Designing a small binder for mandelate racemase

A leucine on a surface helix of bacterial mandelate racemase sat at the heart of our site, in a nonpolar patch bordered by charged side chains. The binder was a helical miniprotein of 73 residues. Nothing here was measured: all structures and outcomes were computed.

The target sequence: MKITDIETIAIEMPLPKTFKGSYYHMTHRCTIITRVYTDEGIIGECYNGDEFETQAEILKIIHEEIKPKVIGLDIFSSEQVWQAALAPTYNILRDRKLATNAQACIDSAVLDAWGKALGQPLYKLWGGYRDSLQVIAIAGYYEDGKKLADFGTEMEALRKDGLAGCKFKVGGRSPEEDAARVKAARSAVGDDFILCVDANQGFTQRDAIKFGLLVQDCNIRWFEEPCRWYNDRSSMALVRQVTGIPVAAGQSEYHRGGCRDLMVDRSIDVCNFDASWSGGPTEWRRVAAMAMSFEVQMGHHEEPQVSAHLLASIPHGTYMEVFHPDRDPLFYSLVENRNAFDNGVYKVPDGPGWGLKLDEKTIAKFRVN

The starting binder: MRRLLRRIAESAESLPARGSRRRTRYDPRSVSPSQAVSMTDEEFEEVGAELLFSDDDADMDLLTALILARFFS

Predicted complex (target, then binder):
């Protein structure tokens, strides 16, 4: 079954308000839809990423550098396709994340075609360890006018919406102020709600330790990306050791070598590698196999449709991550056949491949290419 | 270690209300690693709470070292 053509569609949706993390803000929700056409009528389709300012460059890499190398390749030779799509990463003058994002778009779409050709959902083909996942929301952003009590109200609303927990943003304020925000969140929902915290590399080592020590009574499931990037392996290992809080990282690693270093250095308990920011589901599954050797669990940064299959396929997967509809209208409008959250649980779609059906009206409305 | 770190956090949170009149066998800033190993959980909690409540970076560095000494030496 040969690849005959590749189509890409860039989506840009404005958000209703600006969402602020530690040292970043979001004004748009973006994704790239990739369609891989085959000579037997199967079309592989997926959506990948959230790259507002760089989608045009990623599309250029796909069409000018990857497409000429993958046309005529067999989708069942997925390692040949993956290796051909790797070539743009060799350019040392490029931001490598752009090249790995482009590769991921191709890998995800080819694997959808592969699952469709076999008539099976991808999670079953990859091990089928479970058919459902707990679901946590990425939330707790800094917003103008937000008071301490509003974080508790936000957590209660997520619980009422059927979510099992939250990954709560920290790292943008002092350890004391962020600890007060987290305590307000925990108090509102009690101990049964999963509470992770995510600094997005916003703390120094010292402030990460102080924050972690201040929240010892909050039953924190993991502390994600606690430390700034430039010495984060040793810093995260120390945070992990001194606070006793499980540490998560991996979304900022664009290849398996970075994830290996996190595990060898004992920096993490959870590797939340993002398949769309890296070498695709193929690379993610390699990282997942390596993680077993280190007693490291796997996460995935957002993208519920992709992450559901990846995490459910293995015994050491954690939670599916979603945004609230206000932060990510895309999952709630673009994915026609999304399952409902049922008492904190999301059932993995049983359709072949990703089991993904995209809403053509949403695509037509927000397409920018 | 987890229970004692929780007690330290709770004690540090209540320090503004209790004031600084707590009896201390130790001057928190003068505690050595060997003293941190040998002191009781109650003594370590008092020292830890004072260092955690402080806004001095050196006190956090000391608290980190004392935790390592007590639990990982």
């Amino acid at each position: 079954m040969k690849i005959t053509d590749i189509e890409t569609i860039a989506i840009e949706m404005p958000l209703p308000k600006t969402f602020k993390g530690s040292y970043y803000h979001m004004t748009h929700r973006c994704t790239i839809i990739t369609r891989v056409y085959t000579d037997e009528g199967i079309i592989g389709e997926c959506y990948n990423g959230d790259e507002f300012e760089t989608q045009a460059e990623i599309l250029k890499i796909i069409h000018e550098e990857i497409k000429p190398k993958v046309i005529g390749l067999d989708i069942f030779s997925s390692e040949q396709v993956w290796q051909a799509a790797l070539a743009p990463t060799y350019n040392i003058l490029r931001d490598r994340k752009l090249a790995t994002n482009a590769q991921a778009c191709i890998d995800s779409a080819v694997l959808d075609a592969w699952g469709k050709a076999l008539g099976q959902p991808l999670y079953k083909l990859w091990g089928g360890y479970r058919d459902s996942l707990q679901v946590i929301a990425i939330a707790g952003y800094y917003e103008d006018g937000k008071k301490l009590a509003d974080f508790g109200t936000e957590m209660e609303a997520l619980r009422k919406d059927g979510l099992a927990g939250c990954k709560f943003k920290v790292g943008g304020r002092s350890p004391e102020e962020d600890a007060a925000r987290v305590k307000a969140a925990r108090s509102a929902v009690g101990d049964d709600f999963i509470l992770c915290v995510d600094a997005n590399q916003g703390f120094t080592q010292r402030d990460a330790i102080k924050f972690g020590l201040l929240v010892q009574d909050c039953n924190i499931r993991w502390f994600e990306e606690p430390c700034r990037w430039y010495n984060d392996r040793s810093s995260m290992a120390l945070v992990r050791q001194v606070t006793g809080i499980p540490v998560a990282a991996g979304q900022s690693e664009y290849h398996r070598g970075g994830c290996r270093d996190l595990m060898v250095d004992r920096s993490i308990d959870v590797c939340n590698f993002d398949a769309s920011w890296s070498g695709g589901p193929t690379e993610w599954r390699r990282v997942a196999a390596m993680a077993m050797s280190f007693e490291v669990q796997m996460g995935h940064h957002e993208e519920p449709q992709v992450s559901a299959h990846l995490l459910a396929s293995i015994p050491h997967g954690t939670y599916m991550e979603v945004f609230h509809p206000d932060r990510d209208p895309l999952f709630y409008s673009l994915v026609e056949n999304r399952n409902a959250f049922d008492n904190g649980v999301y059932k993995v779609p049983d359709g072949p491949g990703w089991g993904l059906k995209l809403d053509e009206k949403t695509i037509a409305k927000f397409r920018v290419n | 270690m987890r229970r004692l770190l929780r007690r330290i956090a709770e004690s540090a949170e209540s320090l503004p209300a209790r004031g600084s009149r707590r009896r201390t066998r130790y001057d928190p800033r003068s505690v050595s690693p060997s003293q941190a190993v040998s002191m009781t959980d109650e003594e370590f909690e008092e020292v830890g709470a004072e260092l955690l409540f402080s806004d001095d970076d050196a006190d956090m560095d000391l608290l980190t070292a004392l935790i390592l000494a007590r639990f990982f030496s």

That leucine was the target's Leu213, and the binder's Leu5, Leu52, Leu63 and Ile67 gathered around it. Binder helix 1 ran past the target's Gln216 and Asp217, while helix 4 stretched from Arg206 to Val242 and Gln241. Each design was made from the best one so far, which we will call the template, and compared with it.

1. We began with S11L, in helix 1, where the serine had no steady contact with the target. The design ranked higher and became the template. The leucine found no lasting partner either, although the binder's Ala9 now rested against the target's Gln216. Leucine favors helices more than serine does, so it may have steadied helix 1, but the contacts offered no direct explanation.

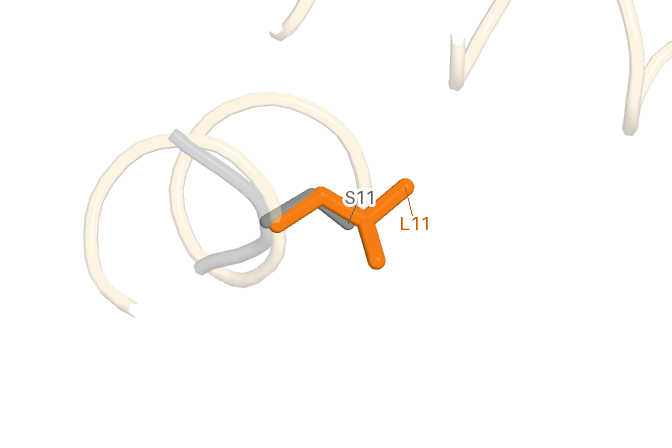
S11L in close-up, with the old side chain in gray and the new one in orange; target residues, blue in these views, are too distant to appear here. Here and below, any dashes link polar atoms that lie close in one sampled model; only those that persist from model to model count as bonds in the text.

2. D55Y changed a loop aspartate that lay near a like charge, the target's Glu176. The predicted effect was negative, and the template stayed. The tyrosine only grazed the target's Glu176 and Lys210. Removing a repulsion might sound helpful, but the bulky ring apparently found nowhere to settle.

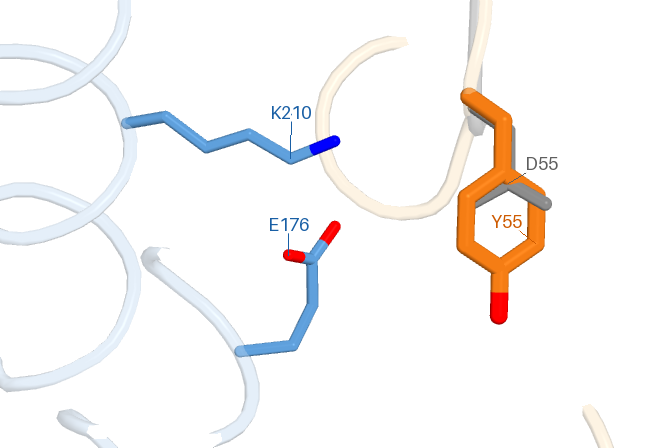
D55Y, with the target's Glu176 and Lys210.

3. Next came E10R/E13D, in helix 1. Both glutamates sat near the target's negatively charged Asp217, and Glu13 also formed a salt bridge with its Lys183. The modelled interaction got stronger, and both mutations were carried forward. Arg10 lay against Asp217 and made a salt bridge to it, while the shorter Asp13 held on to Lys183 without crowding Asp217. Elsewhere, the binder's Arg2 gained a hydrogen bond to the backbone of the target's Gly244, and Ala9 left Gln216. Better charge matching was the likely reason, though neither mutation was tested alone.

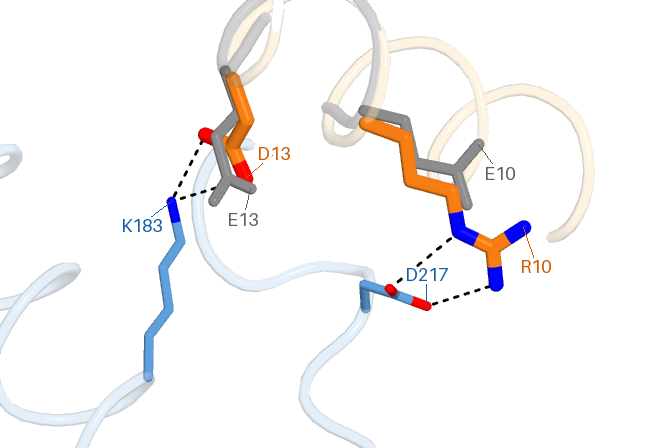
E10R/E13D, with the target's Lys183 and Asp217.

4. S14E replaced another helix 1 serine with no stable partner on the target. The ranking was essentially unchanged, so we kept the template. The glutamate also stayed out of contact. The binder's Arg2 lost its hydrogen bond to the target's Gly244, which suggested that this bond was not decisive.

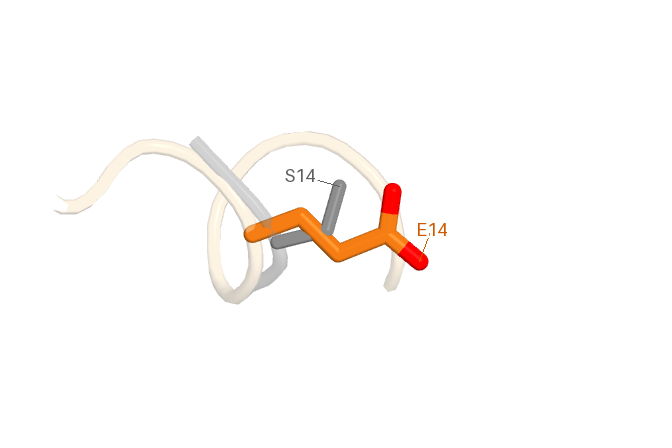
S14E, with no target residue near enough to be drawn.

5. In L52F/D55E, the helix 3 leucine had been nestled against the target's Leu213 and Leu214, and the loop aspartate had only brushed Lys210. This design ranked far worse and was dropped. It could not be placed on the target with confidence, so there were no new contacts to read. An oversized ring at position 52 was a plausible cause, but the glutamate could have contributed.

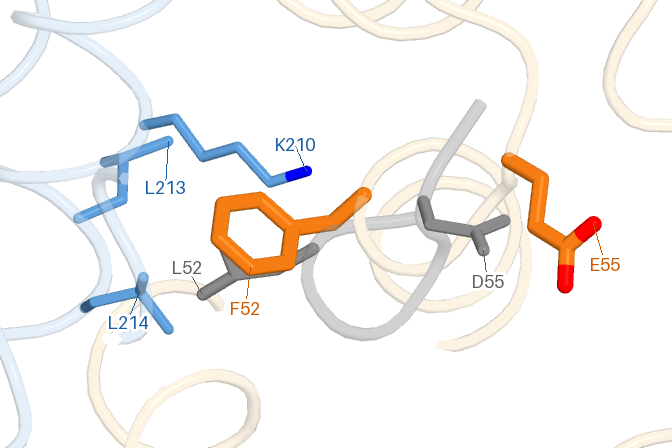
L52F/D55E, with the target's Lys210, Leu213 and Leu214.

6. R18A trimmed a helix 1 arginine that had no consistent hold on the target. The predicted effect was neutral, and the template remained. Alanine made no steady contact either, as one might expect of a position outside the interface.

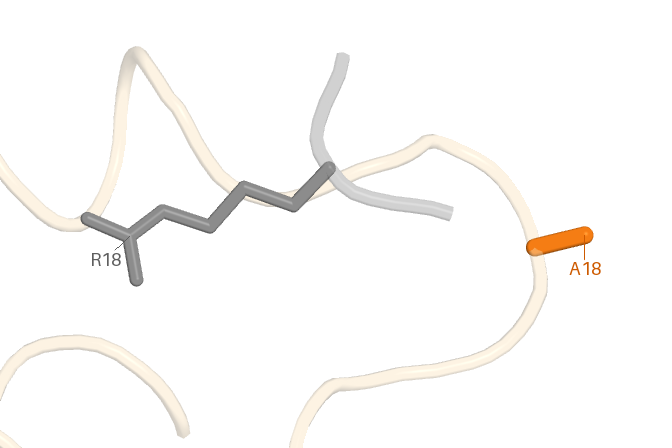
R18A, with the old binder superimposed on the new pose and no target residue within drawing range.

7. R10S/D57S altered two salt-bridging residues: Arg10 paired with the target's Asp217, and Asp57, in helix 4, with its Arg206. The design ranked lower and was set aside. Ser10 scarcely reached Asp217, and Ser57 still touched Arg206 but had no charge to offer. The binder's Ala9 returned to the target's Gln216. Losing the salt bridges probably explained the decline, although their shares could not be separated.

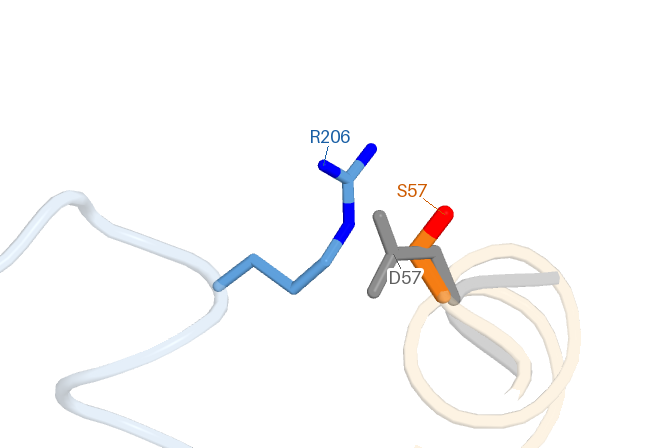
D57S, with the target's Arg206.

8. L52G removed the side chain that lay across the target's Leu213 and Leu214. The modelled interaction got much weaker, and Leu52 stayed. No reliable binding arrangement emerged. Glycine presumably left the nonpolar patch uncovered, and its flexibility may also have loosened helix 3.

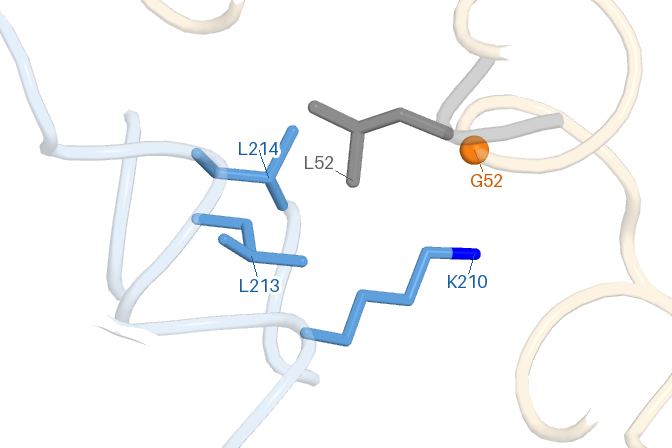
L52G, with the variant overlaid on the template's pose and the target's Lys210, Leu213 and Leu214 drawn.

9. L52I swapped that same leucine, the partner of the target's Leu213 and Leu214, for its isomer. The design ranked far lower, leaving the template in place. Ile52 still met Leu214 and made a backbone hydrogen bond to the target's Lys210, but it no longer reached Leu213. Isoleucine is just as large and nonpolar, yet it branches closer to the backbone, so shape seemed to matter here.

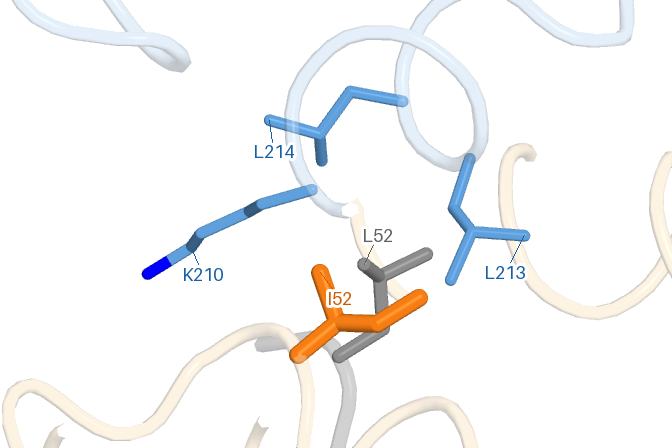
L52I, with the target's Lys210, Leu213 and Leu214.

10. R2L/L52F combined a mutation at Arg2, which touched the target's Gly244 and hydrogen-bonded to its backbone, with one at Leu52, on Leu213 and Leu214. The predicted effect was strongly negative, and neither was kept. The binder's position was again uncertain. Phe52 was common to this design and design 5, which pointed toward a poor fit for the ring, although it was never tried alone.

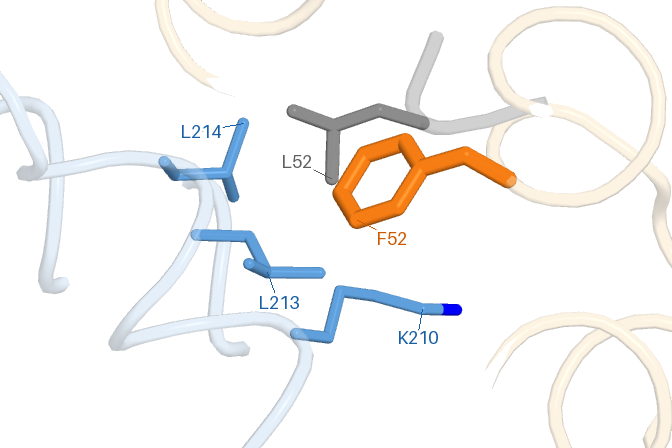
L52F, with the target's Lys210, Leu213 and Leu214.

11. T64I/F72H took us to helix 4, where Thr64 leaned on the target's Val242 and Phe72 on its Gln241. This design ranked better and became the new template. Ile64 now met the target's Ile209 instead of Val242. His72 stayed against Gln241 and added a hydrogen bond to its backbone. A nonpolar partner for Ile209 and a polar ring at the edge both made chemical sense, but the gain belonged to the pair.

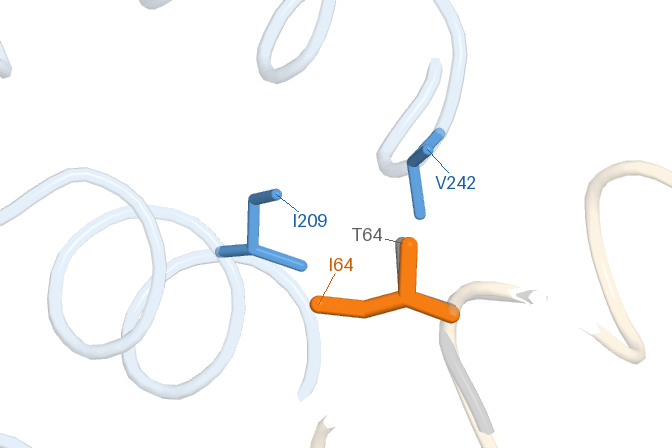
T64I, with the target's Ile209 and Val242.

12. R6Q/L63I changed Arg6, which lay along the target's Gln216 and Asp217, and Leu63, which sat on its Leu213. The modelled interaction got weaker, so the template stood. Gln6 kept Gln216 but lost Asp217, while Ile63 still contacted Leu213. Taking a positive charge away from Asp217 may have been costly, as may the altered branching against Leu213.

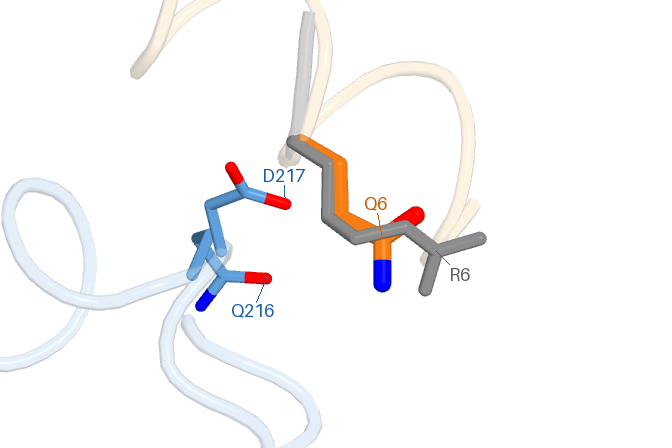
R6Q, with the target's Gln216 and Asp217.

13. L5S/D61V involved Leu5, tucked against the target's Leu213, Gln216 and Thr243, and Asp61, which formed a salt bridge with its Arg206. The design ranked far worse and was not adopted. It yielded no trustworthy placement on the target. Giving up nonpolar packing and a charge pair together was probably too much, though either might have dominated.

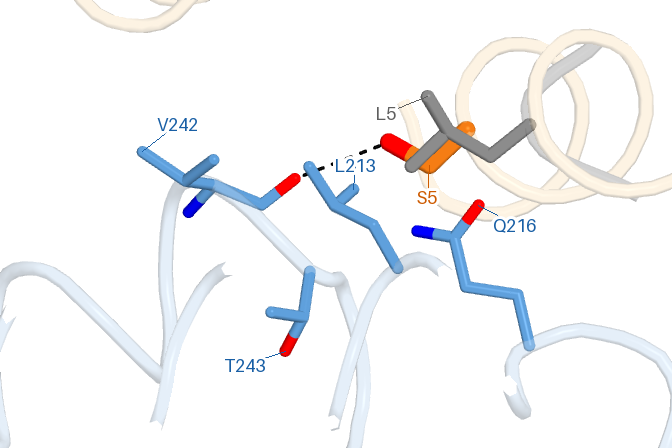
L5S, with the target's Leu213, Gln216, Val242 and Thr243.

The best overall was design 11, carrying E10R/S11L/E13D/T64I/F72H. It ranked far higher than the starting binder, and its interface was predicted with confidence.

The final binder: MRRLLRRIARLADSLPARGSRRRTRYDPRSVSPSQAVSMTDEEFEEVGAELLFSDDDADMDLLIALILARFHS

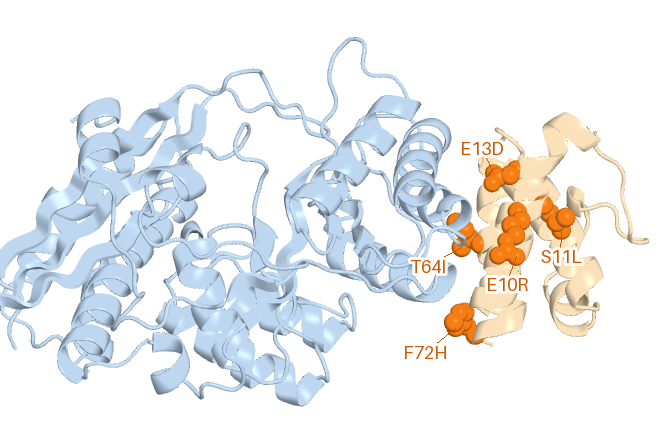
The whole final complex, with the target in pale blue, the binder in pale orange and the side chains that differ from the start as orange spheres.

So what did this target want? The predictions favored a nonpolar core, with binder Leu5, Leu52, Leu63 and Ile67 around the target's Leu213, Met60 and Ile64 on its Ile209, and Leu68 by Leu238 and Val242. Position 52 appeared to need leucine's particular shape. At the rim, they favored complementary charges: binder Arg6 and Arg10 by the target's Asp217, Asp13 by Lys183, and Asp57 and Asp61 by Arg206, with His72 hydrogen-bonding to the backbone of Gln241. Much of that evidence came from paired mutations, and positions 14 and 18 made little difference. The predictions argued against acidic side chains crowding Asp217, tyrosine at position 55, stripping away the salt bridges, and shrinking or reshaping the core leucines.